# Fitting a nanobody to an Amycolatopsis GAF domain

A glutamate projects from a helix beside a nonpolar proline and valine, putting charge and greasy surface side by side. This site belongs to our target, a GAF domain-containing protein from Amycolatopsis.

Target sequence: MELPEPTTTASPLLDDVTGALESLTAVLRQEDDFRILLRHVCLEVRRAIPGVAEASITLVRADEPHTASATAAVVSELDGDQYRLGDGPCLEAVRSGKIVRTSVTDAAERWPAFASGAMEAGFGSFLAAPLVADEEYTGAVNCYGRQDDGFEEIEAQLLELYTTAVEAVFRVYHRYVEARETADHLRTALTSRAVIDQAKGMLMAIRRIGADDAFAVLVEQSQRENVKLREIAERFVERVVSSGVV

Starting nanobody: QVQLVESGGGSVQAGGSLRLSCAASGSIRGINGMAWFRQAPGKGREGVAVIVSDTYYADAVKGRFTISQDNAKNTLYLQMNSLKPEDTAMYYCAAGHFKINLLGNIPGDFVRYWGQGTQVTVSS

Backbone model:
Amino acid sequence: MELPEPTTTASPLLDDVTGALESLTAVLRQEDDFRILLRHVCLEVRRAIPGVAEASITLVRADEPHTASATAAVVSELDGDQYRLGDGPCLEAVRSGKIVRTSVTDAAERWPAFASGAMEAGFGSFLAAPLVADEEYTGAVNCYGRQDDGFEEIEAQLLELYTTAVEAVFRVYHRYVEARETADHLRTALTSRAVIDQAKGMLMAIRRIGADDAFAVLVEQSQRENVKLREIAERFVERVVSSGVV
Amino acid sequence: QVQLVESGGGSVQAGGSLRLSCAASGSIRGINGMAWFRQAPGKGREGVAVIVSDTYYADAVKGRFTISQDNAKNTLYLQMNSLKPEDTAMYYCAAGHFKINLLGNIPGDFVRYWGQGTQVTVSS
Repeated sequence: MELPEPTTTASPLLDDVTGALESLTAVLRQEDDFRILLRHVCLEVRRAIPGVAEASITLVRADEPHTASATAAVVSELDGDQYRLGDGPCLEAVRSGKIVRTSVTDAAERWPAFASGAMEAGFGSFLAAPLVADEEYTGAVNCYGRQDDGFEEIEAQLLELYTTAVEAVFRVYHRYVEARETADHLRTALTSRAVIDQAKGMLMAIRRIGADDAFAVLVEQSQRENVKLREIAERFVERVVSSGVV
Repeated sequence: QVQLVESGGGSVQAGGSLRLSCAASGSIRGINGMAWFRQAPGKGREGVAVIVSDTYYADAVKGRFTISQDNAKNTLYLQMNSLKPEDTAMYYCAAGHFKINLLGNIPGDFVRYWGQGTQVTVSS
């Protein structure tokens, strides 16, 4: 018995979106720069979602929207027009929490300034999906299409699938950044403790004093010079090592 | 800075009604909506109703619960009618940036502010 071929036109489209998700995870593993990740999101949206001519990402910080990445300057400018007016289909997606899909012609009824600018730039359709990951990564992915009927229900579904995964990647990235900052703080603290312990041990041996007394010597010098204890210890260790003094 | 304080909980017989209130104080920023969540003993916290531009309800409470806001009083309400013993839970007011998926569910919502909760107990 032969299985029927998939009857939906979405099967190759799902493969494209799946490929976009794999590309995102690869970038996350190899890049520390969030701007590069955002650019990859825009480029993959343009590649993987049918009918997308240009794409951008709006992020909202302290209730102020801005374009964090865009595939072309013209769409960054169109986004900015919405921000200045405080209204538009991108901001509607953010505020409603729902995907906004519209032709530019239909948008003229509700958002005439946006529609006028989009028409002048050669766009006929707009699709935006909200992003909700955390405070810093709240906003929308915006898609601009050339054709009036460029985005149908299937494109909205594909974008929702992709942005759901983008939200997960953003949450992982945020946690990665927090964990990395914690590890850096810990490494600094451990390095400081290690060199202070070295200096303390050398002082104990050189001056024939107990650990508490050796630590007090370092602390007293740190206070006298108004220099961090770690730096005092580093100088002491370096002086002992380089001079050969025992 | 933002404080959410719930009230109106209590004990009621099955079939009864309760109205929960949530008074918000401080400057609520970086949100698109408010919600009620609940947590029954031994269960995870679940969304009950959310108000963004529209209202959305969990299937278990559709037609029985109504979420509403009074912006003049900076207060969120949950009218609970036809209460059932399975509605017994701690109810939490929440403010956050809610995303409504194409199925009408609220997956991966980001609650920014939680209240401390108010207990609702429905006896049979």

That glutamate is target Glu167. Numbering runs sequentially along each chain, not by an antibody scheme. All structures and binding effects here are computed, not measured. Each mutant is built from and compared with the template, the best design so far.

## 1. F110W/R112H

What does F110W/R112H do to the strength of the complex?

Result: It is predicted to weaken it greatly. In the template's CDR3, Phe110 rests against target Val132, Ala133 and Asp134, while Arg112 forms a salt bridge with target Glu135. The mutant cannot be placed reliably. The larger ring, the lost charge or both could be responsible, and neither mutation is kept.

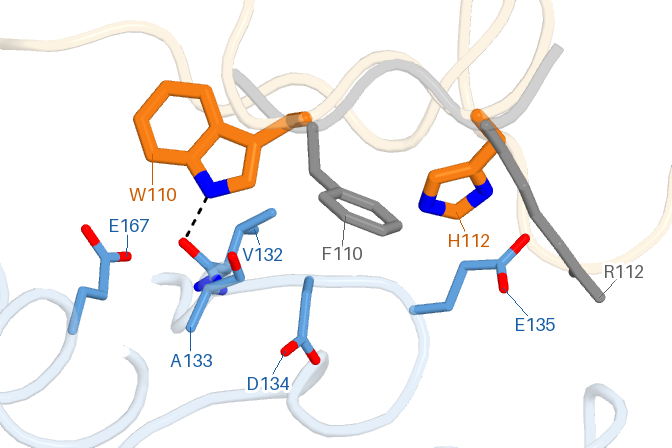
F110W/R112H near target Val132, Asp134 and Glu135, with old side chains gray, new ones orange and target residues blue. Here and below, any dashes link polar atoms that lie close in one sampled model; the text counts only contacts that most of the models share.

## 2. I31T/I100S

Is I31T/I100S affinity-enhancing, affinity-reducing or neutral?

Result: Strongly affinity-reducing, as modelled. Ile31 in CDR1 only grazes target Asp63, whereas Ile100 in CDR3 lies against target Lys98 and shares a backbone hydrogen bond with target Gly97. No dependable binding geometry emerges. Serine may be too small to cover the lysine's hydrocarbon stem, though the mutations are not separated. The template stays.

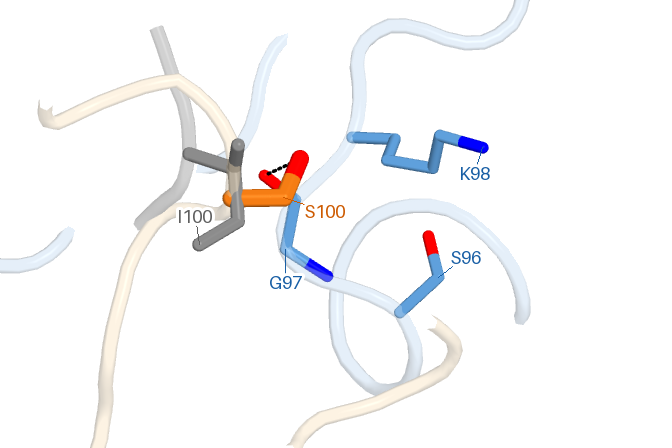
I100S beside target Ser96, Gly97 and Lys98.

## 3. N32Q/L103R

Is the effect of N32Q/L103R on affinity positive, negative or null?

Result: Positive, by prediction. In CDR1, Asn32 hydrogen-bonds to the backbones of target Val94 and Arg95; the longer Gln32 keeps only the Arg95 bond. Binder His97 also loses its bond to target Val94, and CDR3 position 103 makes no lasting contact before or after. These contacts do not explain the gain. Both mutations enter the template.

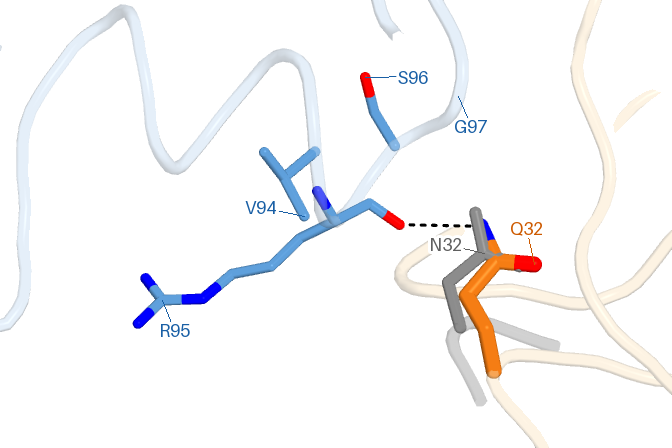
N32Q beside target Val94 and Arg95.

## 4. I100E/N101D

Is binding gained or reduced with I100E/N101D?

Result: Predicted binding is sharply reduced. In the template, Ile100 nestles against target Gly97 and Lys98, and Asn101 brushes target Glu160. The mutant finds no convincing position. Lost nonpolar packing or repulsion from that glutamate may outweigh any attraction to the lysine. The template stands.

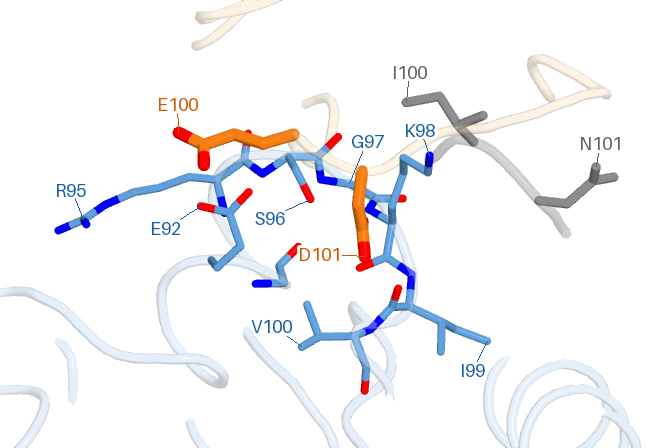
I100E/N101D laid onto the earlier design's pose, near target Gly97, Lys98 and Ile99.

## 5. K99Q

What does K99Q do to the strength of the complex?

Result: It greatly weakens the modelled complex. Lys99 in CDR3 touches target Pro130 and forms a salt bridge with target Glu167. With neutral glutamine, the nanobody has no reliable placement. Since this is the only mutation, the charge pair is probably an anchor. Lys99 stays.

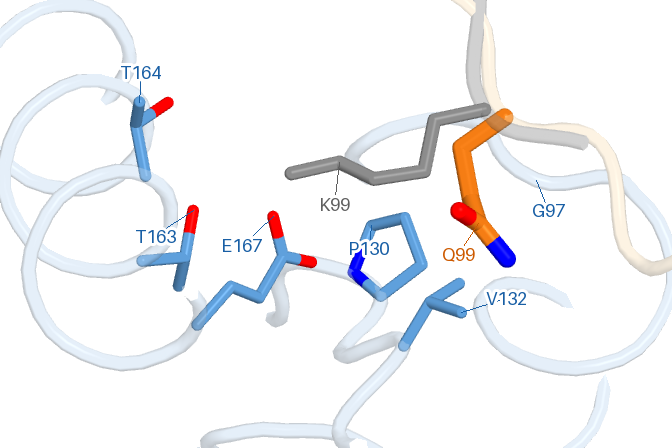
K99Q laid onto the earlier design's pose, near target Pro130, Thr163 and Glu167.

## 6. H97R/L102T/R112N

Would you class H97R/L102T/R112N as affinity-enhancing, affinity-reducing or neutral?

Result: Severely affinity-reducing, as computed. All three positions lie in CDR3. His97 meets target Thr138, Arg112 meets target Glu135, and Leu102 sits among target Ile99, Ala156, Gln157 and Glu160. The mutant's geometry is uncertain. Threonine may fill the leucine's niche poorly, but any of the three could contribute, and none is kept.

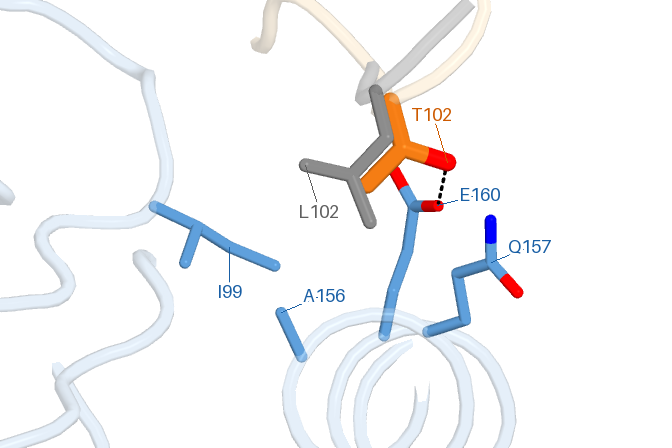
L102T among target Ile99, Ala156, Gln157 and Glu160.

## 7. F110N

Is the effect of F110N on affinity positive, negative or null?

Result: The predicted effect is positive. Binder Phe110 leans on target Val132, Glu167 and Arg171. Asparagine still touches Val132 and adds hydrogen bonds to its backbone and to Arg171, so this partly charged patch seems to prefer a polar partner. Binder Ser53 also gains contact with target Arg95. F110N joins the template.

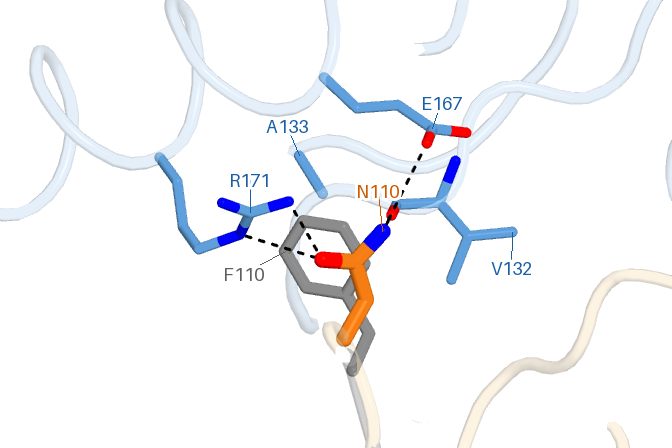
F110N beside target Val132, Ala133, Glu167 and Arg171.

## 8. V52L/T55P/D109E

Is binding gained or reduced with V52L/T55P/D109E?

Result: Gained, in the prediction. In CDR2, Val52 rests on target Ser96, Leu52 only skims that loop, and position 55 has no steady contact either way. CDR3 position 109 still just grazes target Arg171. Binder His97 picks up target Glu135, but Gln32 loses its bond to target Arg95 and Ile100 its packing against target Gly97. The contacts offer no clear cause. All three mutations carry forward.

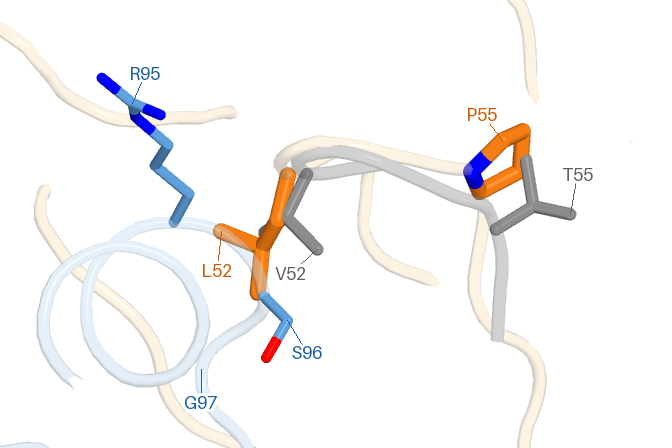
V52L/T55P near target Arg95, Ser96 and Gly97.

## 9. H97F/N110Y

What does H97F/N110Y do to the strength of the complex?

Result: Nothing notable is predicted. Binder Phe97 keeps histidine's contacts with target Glu135 and Thr138 and adds Val132. Binder Tyr110 exchanges hydrogen bonds to target Val132 and Arg171 for one to Glu167, against which binder Lys99 stops packing. Gains and losses may cancel, and the template is unchanged.

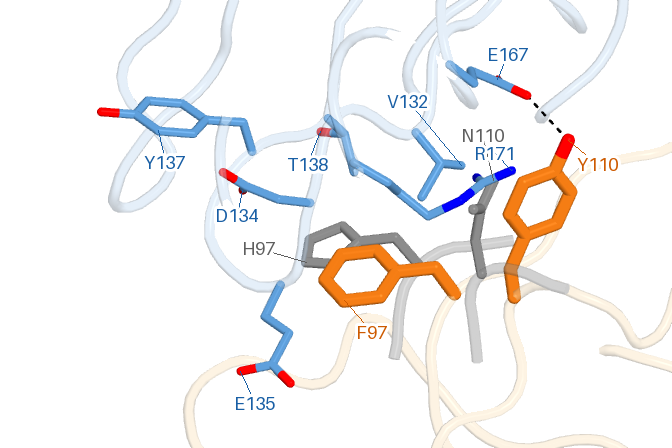
H97F/N110Y near target Val132, Glu135, Thr138 and Glu167.

## 10. I100A/L102I

Is I100A/L102I affinity-enhancing, affinity-reducing or neutral?

Result: Strongly affinity-reducing, by prediction. The template's Ile100 and Leu102 combine side-chain packing with backbone hydrogen bonds, to target Gly97 and Glu160 respectively. Trimming one and rebranching the other leaves no trustworthy pose, perhaps because this stretch of CDR3 needs a close fit. Both mutations are dropped.

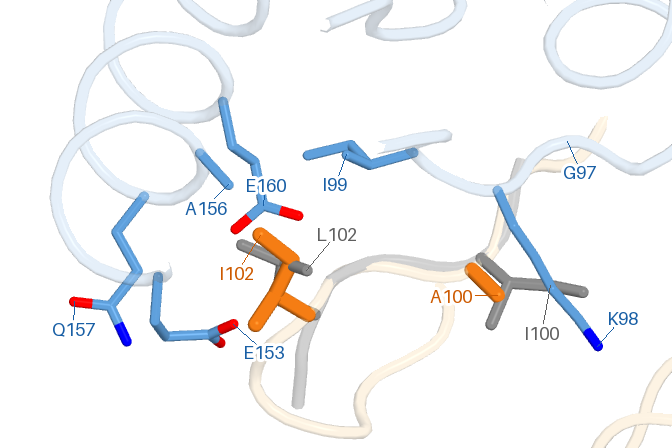
I100A/L102I near target Gly97, Lys98, Ile99 and Glu160.

## 11. L102V

Is the effect of L102V on affinity positive, negative or null?

Result: Strongly negative, as modelled. Valine retains leucine's contacts with target Ile99, Ala156, Gln157 and Glu160, including the backbone hydrogen bond. Farther away, binder His97 moves from target Glu135 and Thr138 to Asp134, and binder Arg112 loses its salt bridge with target Glu135. The shorter side chain may reach its niche only by shifting the loop. Leu102 stays.

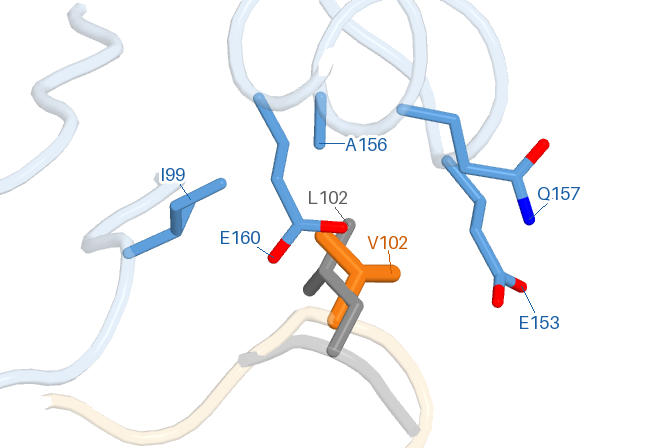
L102V among target Ile99, Ala156, Gln157 and Glu160.

## 12. H97T/I100L/N101S

Is binding gained or reduced with H97T/I100L/N101S?

Result: Computed binding is greatly reduced. In the template, His97 touches target Glu135 and Thr138, Ile100 holds target Gly97 and Lys98, and Asn101 hardly reaches target Glu160. The mutant does not settle into a credible complex. Every mutant replacing Ile100 so far fares badly, which hints that its shape matters, although none changes it alone. The template stands.

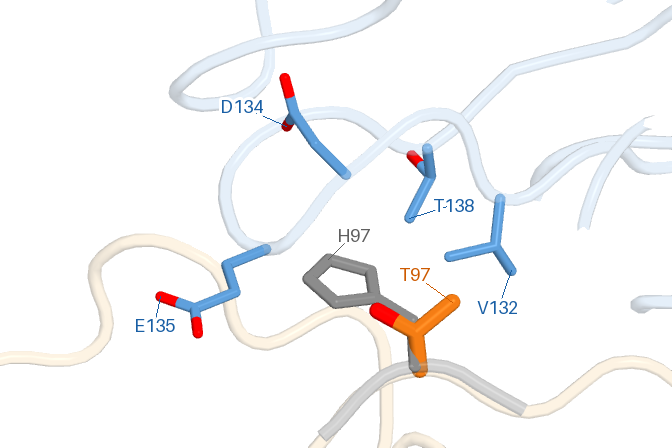
H97T near target Val132, Glu135 and Thr138.

## 13. G30H/H97G

What does G30H/H97G do to the strength of the complex?

Result: It is predicted to strengthen it. In CDR1, His30 reaches target Glu136, where glycine had no steady partner. In CDR3, Gly97 gives up target Glu135 and Thr138 and merely brushes Val132. Binder Ser53 gains a hydrogen bond to the backbone of target Arg95, and binder Arg112 a salt bridge with target Glu178. The new contact, the freed space or both may help the nanobody settle. This becomes the template.

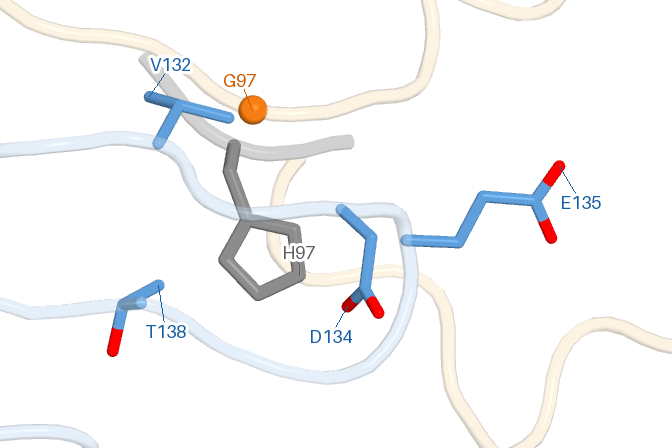
H97G near target Val132, Glu135 and Thr138.

## 14. H30S/N110F

Would you class H30S/N110F as affinity-enhancing, affinity-reducing or neutral?

Result: Affinity-reducing, as computed. Binder Ser30 loses target Glu136 and only skims Glu135. Binder Phe110 touches target Glu167 but cannot make asparagine's hydrogen bonds to Glu167 and Arg171. New bonds from binder Gln32 and Tyr113 to target Thr138 and Glu135, respectively, apparently fail to compensate. This agrees with mutant 7, though either mutation may contribute. Neither is kept.

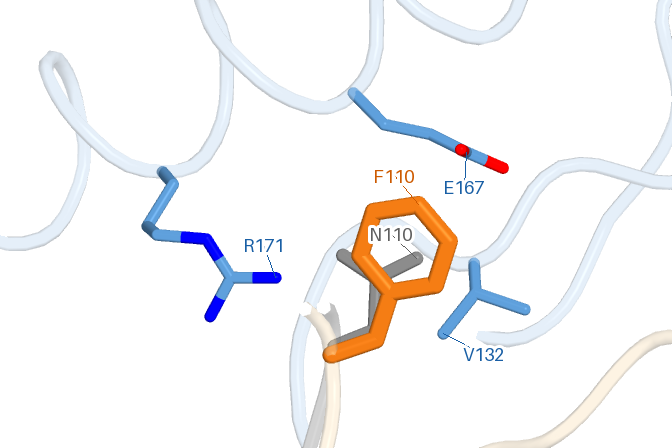
N110F beside target Val132, Glu167 and Arg171.

## 15. Y56H/N101G/E109A

Is the effect of Y56H/N101G/E109A on affinity positive, negative or null?

Result: Essentially null, by prediction. In CDR2, Tyr56 lies against target Lys98, which histidine only grazes. Binder positions 101 and 109 remain at the fringe of target Glu160 and Arg171, and binder His30 loses contact with target Glu136. These edge contacts appear to matter little. The template is retained.

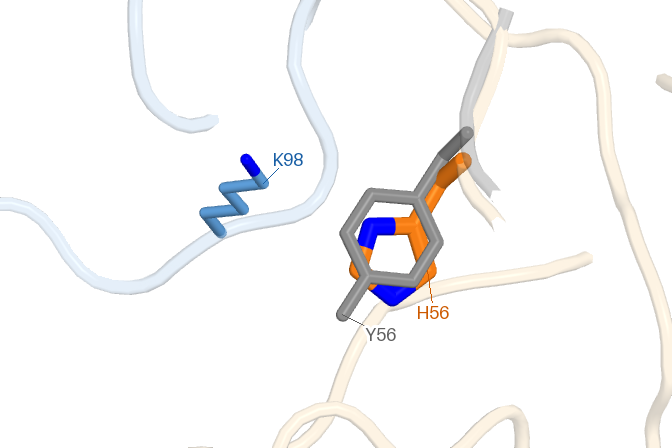
Y56H beside target Lys98.

## What this target wants

The best design comes from mutant 13 and carries G30H/N32Q/V52L/T55P/H97G/L103R/D109E/F110N. It is predicted to bind far better than the start, with a confidently modelled interface.

Final sequence: QVQLVESGGGSVQAGGSLRLSCAASGSIRHIQGMAWFRQAPGKGREGVAVILSDPYYADAVKGRFTISQDNAKNTLYLQMNSLKPEDTAMYYCAAGGFKINLRGNIPGENVRYWGQGTQVTVSS

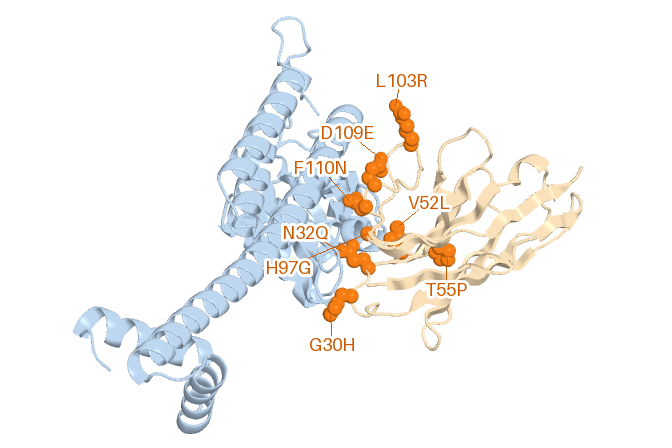
The final complex, with the target pale blue, the binder pale orange and side chains that differ from the start as orange spheres.

The predictions favor an interface carried by CDR3. Single mutations give the clearest support to three binder residues: a positive Lys99 against target Glu167, a full-length Leu102 in the niche by target Ile99 and Ala156, and a polar Asn110 hydrogen-bonding to target Glu167 and Arg171. Combined mutations suggest, less firmly, keeping nonpolar Ile100 against target Lys98 and positive Arg112 near target Glu135 and Glu178.

Around this core, the favored design pairs histidine at binder position 30 with glycine at 97, while positions 56, 101 and 109 appear to tolerate some change. The predictions argue against neutralizing Lys99, shortening Leu102, replacing Ile100 or returning phenylalanine to position 110.